The target was a desulfoferrodoxin ferrous iron-binding domain-containing protein from Bacteroidota.

Target sequence: MKKIILPFIFLTLFALASKADPAKKVNLIYKSDTLSIEIVHPVKNANDHYIDLIIVLIDDKEFKTYKPKKQTNINAELMKIVIPKLKKGSEIVVKTRCNQFGNKNGSLDVQ

Starting binder sequence: QNKADRLLAEGGTMLDKLEALVDNEDADPEEFLEVAIAIKKFYEGPIKPAALEVDGEDDQDEFNRRMQKHMDRYNRIMAKFEAKLAAAQ

In silico complex, binder last:
Amino acid sequence: MKKIILPFIFLTLFALASKADPAKKVNLIYKSDTLSIEIVHPVKNANDHYIDLIIVLIDDKEFKTYKPKKQTNINAELMKIVIPKLKKGSEIVVKTRCNQFGNKNGSLDVQ
Amino acid sequence: QNKADRLLAEGGTMLDKLEALVDNEDADPEEFLEVAIAIKKFYEGPIKPAALEVDGEDDQDEFNRRMQKHMDRYNRIMAKFEAKLAAAQ
């Protein structure tokens, strides 16, 4: 290959993340018709490194999908969702993905 | 999980090809870059939806560890390619 800048440009574009960094824990609380979601995900910069996909499933059916563009703070992604009148025994599953890479789920059986 | 495991195996095969190209003194650098682009697209595309379907905390942790090893391997092969280009100057 001739000495050109093309390899330099392509090499910077081809880097993959060197570490998968899923959420550490996904904590769920359901009360008063409200699901509180805490996705524990410590980061140095919440604008560059964050949870970029959150999928809420109720009884194995997709209820809602969220695509954040930054994290609530450097420790976690936080959200509250109003879901009226879930029956005792319903299962809530929250799937999460880090924008670098790595998945972590949480689940809750409604009391 | 079977789909996520199959995609990881496919990614591993692509990494084997990339490594063979970087270790071959006669390999075309443009062919190496074409394979590297395909690998990056594979890991940023098809494998991510399949990873979301991995159930169970232990299985998710194992999948994340395997993915980390693939990313580390890719980046090591890319660093070797960079070194070869620098040495050829």

All structures and binding effects described here were predicted from computer models, not measured.

## Variant 1: Leu52Ile

Binder Leu52, in helix 2, lay against target Leu53 and made a backbone hydrogen bond to target Lys95. There was reason to expect that Leu52Ile would make binding neither stronger nor weaker, and the starting design remained the running best. Isoleucine touched target Leu53, Lys95 and Asn103 but lacked the hydrogen bond, so gains and losses may have cancelled.

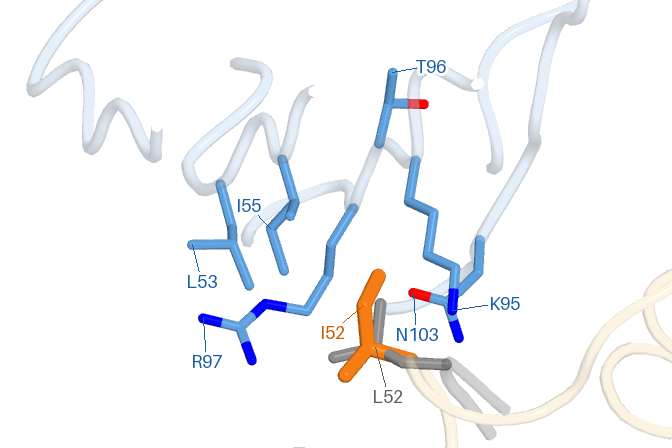
Leu52Ile beside target Leu53, Lys95 and Asn103, with the old side chain gray, the new one orange and target residues blue. In every panel, a dashed line is a polar contact in that particular model; a bond that most other predictions lack is treated as absent in the text.

## Variant 2: Lys17Glu and Gln68Ser

Binder Lys17, in helix 1, had no lasting contact with the target, while Gln68, in helix 3, rested against target Lys19. Against the running best, the pair was predicted to give a far better binder, and both mutations were kept.

Ser68 still touched Lys19 and added a hydrogen bond to the backbone of target Ala20. Elsewhere, binder Lys48 gained a salt bridge with target Asp52. A small side chain may fit this loop well, although Glu17, still out of contact, could have favored the lysine-rich target through its charge.

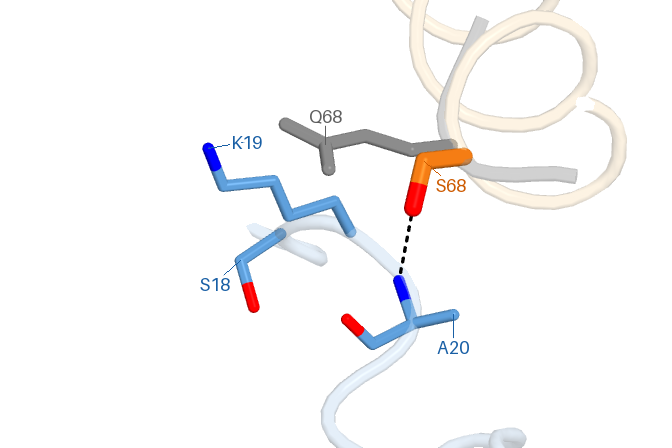
Gln68Ser beside target Ser18, Lys19 and Ala20.

## Variant 3: Ala51Leu and Met71Ile

Binder Ala51, in helix 2, made a backbone hydrogen bond to target Asn103. Met71, in helix 3, contacted target Lys19, Ala20 and Phe101. The binder with both mutations was expected to bind more avidly, and it became the running best.

Leu51 preserved the hydrogen bond, and Ile71 added target Ala17 to its predecessor's contacts. The stiffer, branched isoleucine may have fitted more snugly between the target loop and Phe101, but its contribution was not isolated.

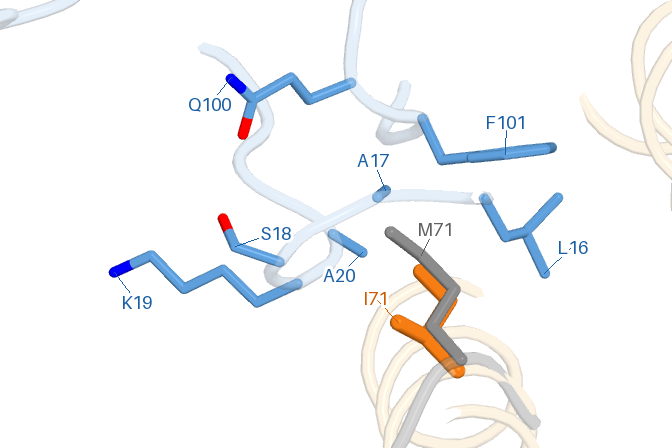
Met71Ile among target Ala17, Lys19, Ala20 and Phe101.

## Variant 4: Glu53Lys, Gln60Leu and Glu82Gln

Binder Glu53 grazed target Lys95, and Glu82 touched target Phe10. Gln60, in helix 3, lay along target Lys104 and Asn105, hydrogen bonding to the latter's backbone and side chain. In the predictions, this variant behaved as a severely compromised binder, and it was discarded.

Leu60 touched only target Asn103, while Lys53 and Gln82 lost contact. Leucine's side chain cannot replace an amide's hydrogen bonds, and placing a positive charge near target Lys95 may have added to the cost.

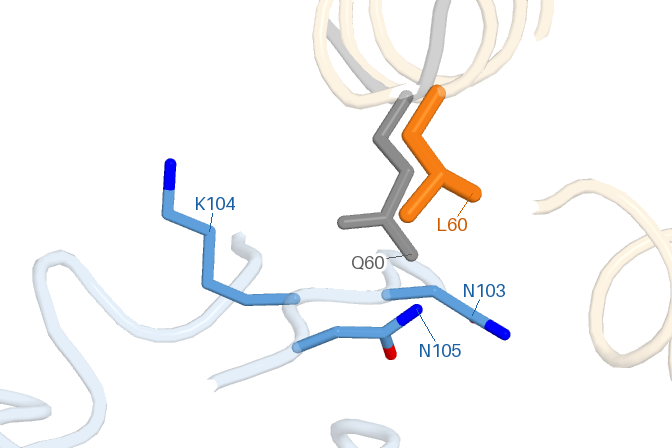
Gln60Leu beside target Asn103, Lys104 and Asn105.

## Variant 5: Leu52Thr

Binder Leu52 still contacted target Leu53 and hydrogen bonded through its backbone to target Lys95. The Leu52Thr variant was modelled as a better binder than the running best and replaced it.

Threonine kept the backbone bond and added a hydrogen bond to target Asn103, although the Leu53 contact and binder Leu51's bond to Asn103 disappeared. Since isoleucine, also branched, had brought no gain, the small polar side chain probably made the difference.

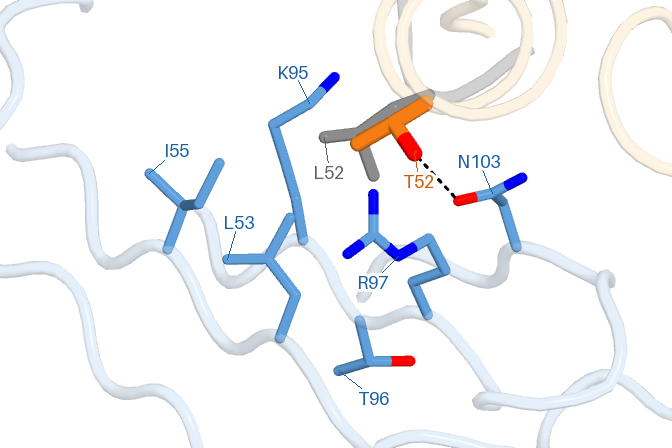
Leu52Thr beside target Leu53, Lys95 and Asn103.

## Variant 6: Lys40Ile and Asn64Asp

Binder Lys40, in helix 2, leaned on target Phe14 and hydrogen bonded to the backbone of target Ala15. Asn64, in helix 3, touched target Pro22 and Gly102 and bonded to the backbone of target Asn103. This binder was predicted to underperform the running best by a wide margin and was dropped.

It could not be placed reliably on the target. Neither new side chain normally donates hydrogen bonds, so either mutation could have removed a link to the target backbone.

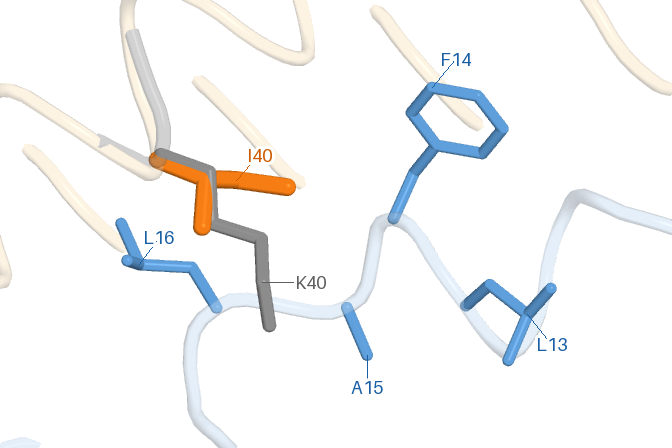
Lys40Ile near target Phe14 and Ala15, with the variant laid onto the earlier design's pose.

## Variant 7: Ile37Val, Ser68Gln and Ile71Met

Binder Ile37 touched target Phe14, Ser68 hydrogen bonded to the backbone of target Ala20, and Ile71 contacted target Ala17 through Ala20 and Phe101. There was reason to expect that these mutations would weaken binding, so the running best stood.

Val37 still reached Phe14 and Gln68 still bonded to Ala20, but Met71 did not reach target Ser18. Two of the mutations restored starting residues, which suggested a preference for compact side chains along this loop, though Val37 may have shared the blame.

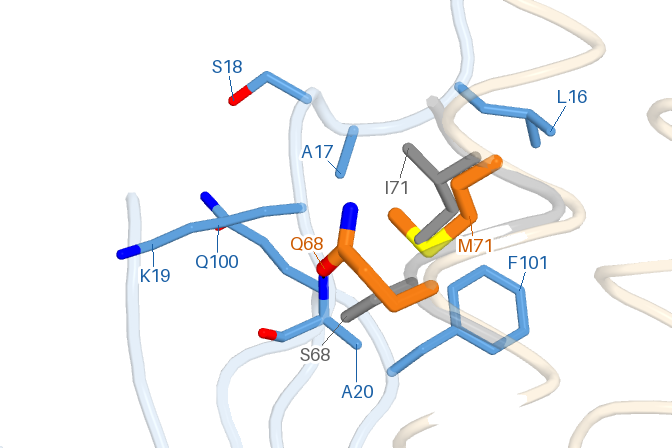
Ile71Met and Ser68Gln along target Ala17 to Ala20 and Phe101.

## Variant 8: Ser68Trp

Binder Ser68 sat against the target loop, hydrogen bonded to the backbone of Ala20. Against the running best, Ser68Trp was predicted to leave a far poorer binder, and serine was retained.

No dependable bound arrangement emerged. Both serine and glutamine had been accommodated here, so the large, rigid indole ring probably crowded the loop.

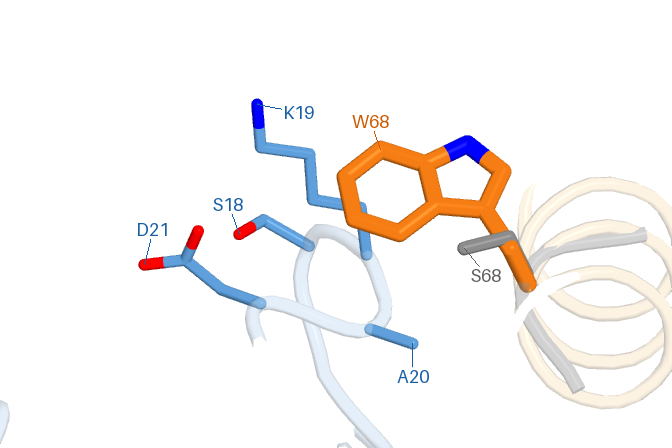
Ser68Trp near target Lys19, Ala20 and Asp21, with the variant laid onto the earlier design's pose.

## Variant 9: Lys40Trp and Leu51Asn

Binder Lys40 contacted target Phe14 and the backbone of Ala15, while Leu51 only brushed target Phe101 and Asn103. The binder with these mutations was expected to bind much less avidly than the running best and was set aside.

Its position on the target was uncertain. As in variant 6, a hydrophobic residue had replaced the flexible lysine, which may suit this site poorly, but each time another mutation could have been responsible.

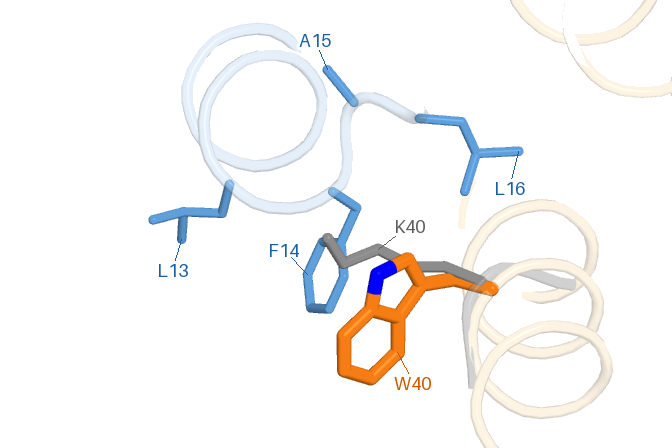
Lys40Trp near target Leu13, Phe14, Ala15 and Leu16.

## Variant 10: Ile37Thr, Tyr43Glu and Leu85Gln

In binder helix 2, Ile37 touched target Phe14, and Tyr43 touched target Leu16 and Phe101. Leu85, in helix 3, had no persistent target contact. The variant behaved as an improved binder in the predictions, and all three mutations were carried forward.

Thr37 lightly touched target Ile9 and Leu13, Glu43 kept only the Phe101 contact, and Gln85 remained free. Binder Tyr74 gained a hydrogen bond to the backbone of target Leu13, while Lys40 lost its contacts with Phe14 and Ala15. The target helix may have settled differently, but the contacts did not clearly explain the gain.

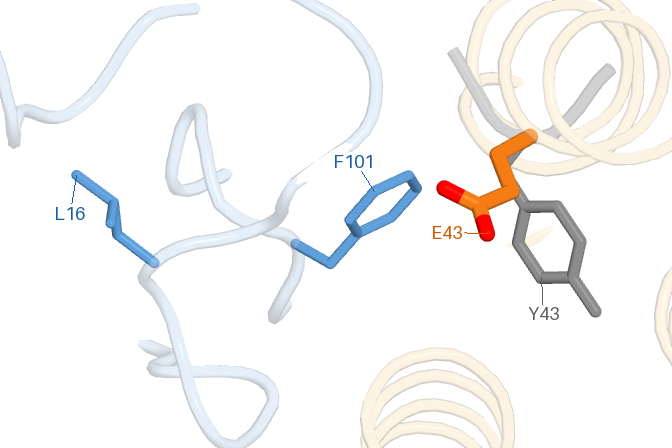
Tyr43Glu beside target Leu16 and Phe101.

## Variant 11: Thr52Ile, Val54Ala and Tyr74Pro

Binder Thr52 hydrogen bonded to target Lys95 and Asn103, and loop residue Val54 grazed Lys95. Tyr74, in helix 3, lay against target Leu13 and bonded to its backbone. This variant was computed to be a much worse binder than the running best and was rejected.

The modelling gave no trustworthy complex. Proline was the likeliest cause, since it disrupts helices and cannot supply tyrosine's contacts, though losing the Thr52 hydroxyl probably cost something too.

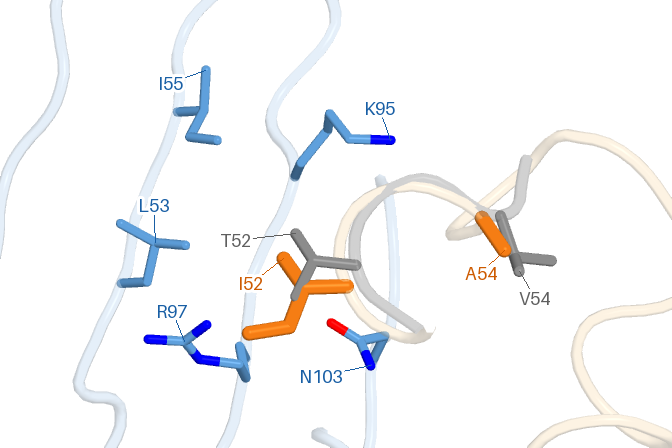
Thr52Ile and Val54Ala near target Leu53, Lys95 and Asn103, with the variant laid onto the earlier design's pose.

## Variant 12: Gln89Ala

Gln89, the binder's C-terminal residue, made only glancing contact with target Met1. The binder carrying Gln89Ala was predicted to roughly match the running best, which stayed in place. Alanine made no lasting contact, and a light touch between chain ends had probably contributed little.

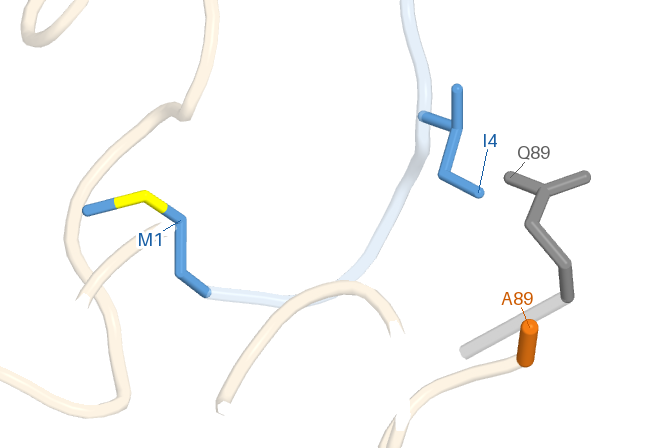
Gln89Ala near target Met1 and Ile4.

## Variant 13: Glu57Tyr and Tyr74Val

In binder helix 3, Glu57 formed a salt bridge with target Lys104, and Tyr74 held target Leu13 through packing and a hydrogen bond. There was reason to expect that the pair would make binding much weaker, and neither mutation was kept.

No reliable binding geometry was found. Tyrosine lacks the charge for the salt bridge, and valine is short and has no hydroxyl, so either or both could have loosened the interface.

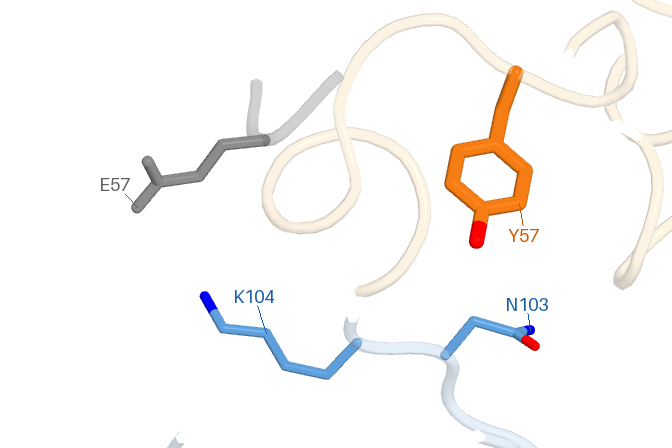
Glu57Tyr near target Asn103 and Lys104, with the variant laid onto the earlier design's pose.

## Variant 14: Leu51Val and Asn75Lys

Binder Leu51 skimmed target Phe101 and Asn103, and Asn75, in helix 3, hydrogen bonded to the backbone of target Ala17. Against the running best, these mutations were predicted to leave a far poorer binder, and they were discarded.

Val51 touched target Arg97 and made a backbone bond to Asn103, while Lys75 touched Ala17 without bonding to it. Binder Thr52 and Asp55 lost their hydrogen bonds to target Asn103 and Asn105, and Ile71 left target Phe101. The new contacts apparently could not compensate for this rearrangement.

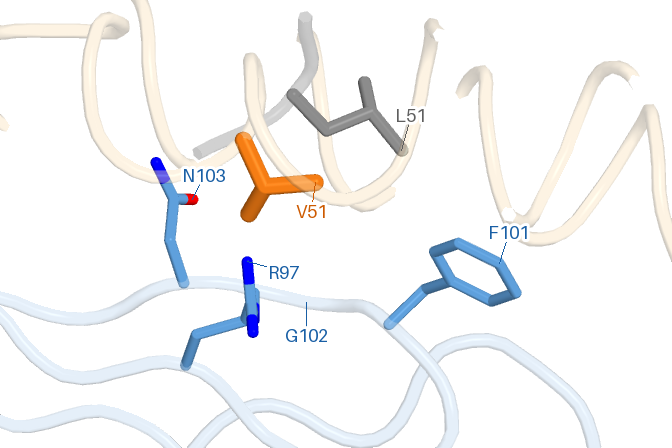
Leu51Val beside target Arg97, Phe101 and Asn103.

## Variant 15: Asp55Tyr

Binder Asp55, in the loop between helices 2 and 3, formed a salt bridge with target Lys95 and a hydrogen bond with target Asn105. The binder with Asp55Tyr was expected to bind less avidly than the running best, so aspartate stayed.

Tyrosine found no stable partner. The short carboxylate had served both target side chains, and losing it apparently outweighed new contacts near the target's N-terminus.

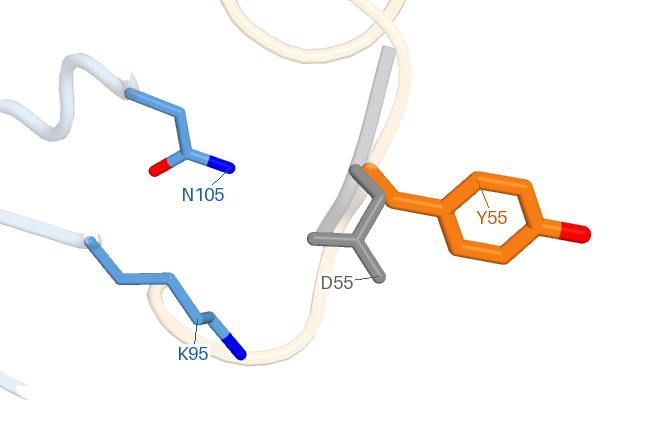
Asp55Tyr near target Lys95 and Asn105.

## Variant 16: Glu43Asp and Glu53Ala

Binder Glu43 rested on target Phe101, and Glu53 just reached target Lys95. The variant behaved in the predictions as a binder about equivalent to the running best, which was retained.

Asp43 and Ala53 preserved those contacts. Position 43 seemed to tolerate a shorter acid, and the charge at position 53 seemed dispensable.

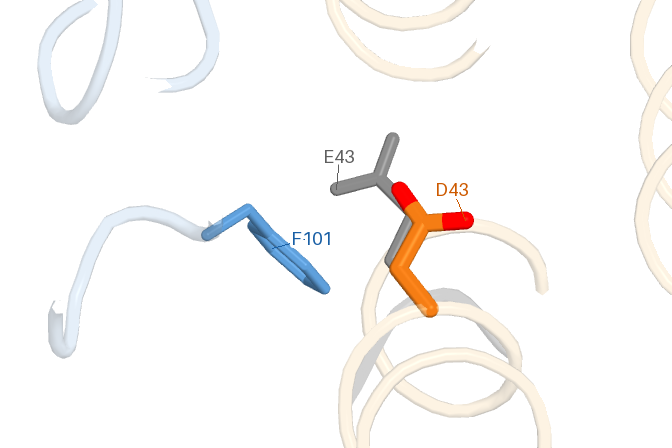
Glu43Asp beside target Phe101.

## The final design

The overall best was variant 10, predicted to bind far better than the starting design and with a confidently modelled interface. It carried Lys17Glu, Ile37Thr, Tyr43Glu, Ala51Leu, Leu52Thr, Gln68Ser, Met71Ile and Leu85Gln.

Final binder sequence: QNKADRLLAEGGTMLDELEALVDNEDADPEEFLEVATAIKKFEEGPIKPALTEVDGEDDQDEFNRRMSKHIDRYNRIMAKFEAKQAAAQ

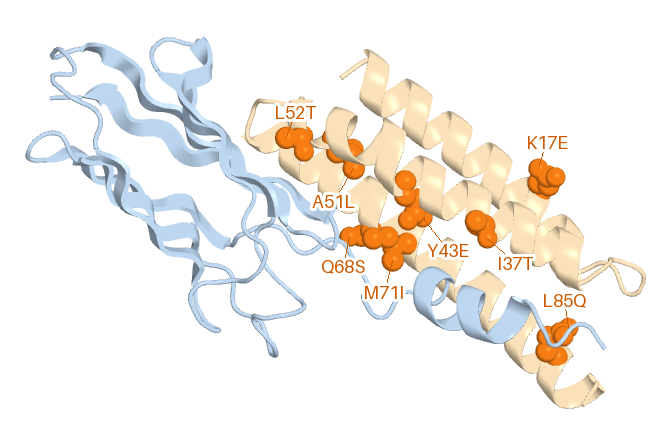
The final complex, with the target pale blue, the binder pale orange and side chains that differ from the start as orange spheres.

Along the target's strands, the predictions favored polar and charged partners. Single mutations supported a small hydroxyl side chain at binder position 52, bonding to target Asn103, and an acid at 55, facing target Lys95 and Asn105. Evidence from combined mutations also favored an acid at 57 for target Lys104, and amides at 60 and 64 for target Asn105 and the Asn103 backbone. Binder Lys48, never mutated, paired with target Asp52.

Along the target's loop and helix, the predictions favored a small polar residue at binder position 68 and, less certainly, isoleucine at 71, tyrosine at 74 and asparagine at 75. Binder Met67 and Ile71 covered target Phe101, and Met78 lay against target Phe14. The models disfavored a bulky ring at 68 and the loss of the acid at 55. Proline within helix 3, hydrophobic replacements at 40 and 60, and lysine at 75 also appeared best avoided, although each was tested only alongside other mutations.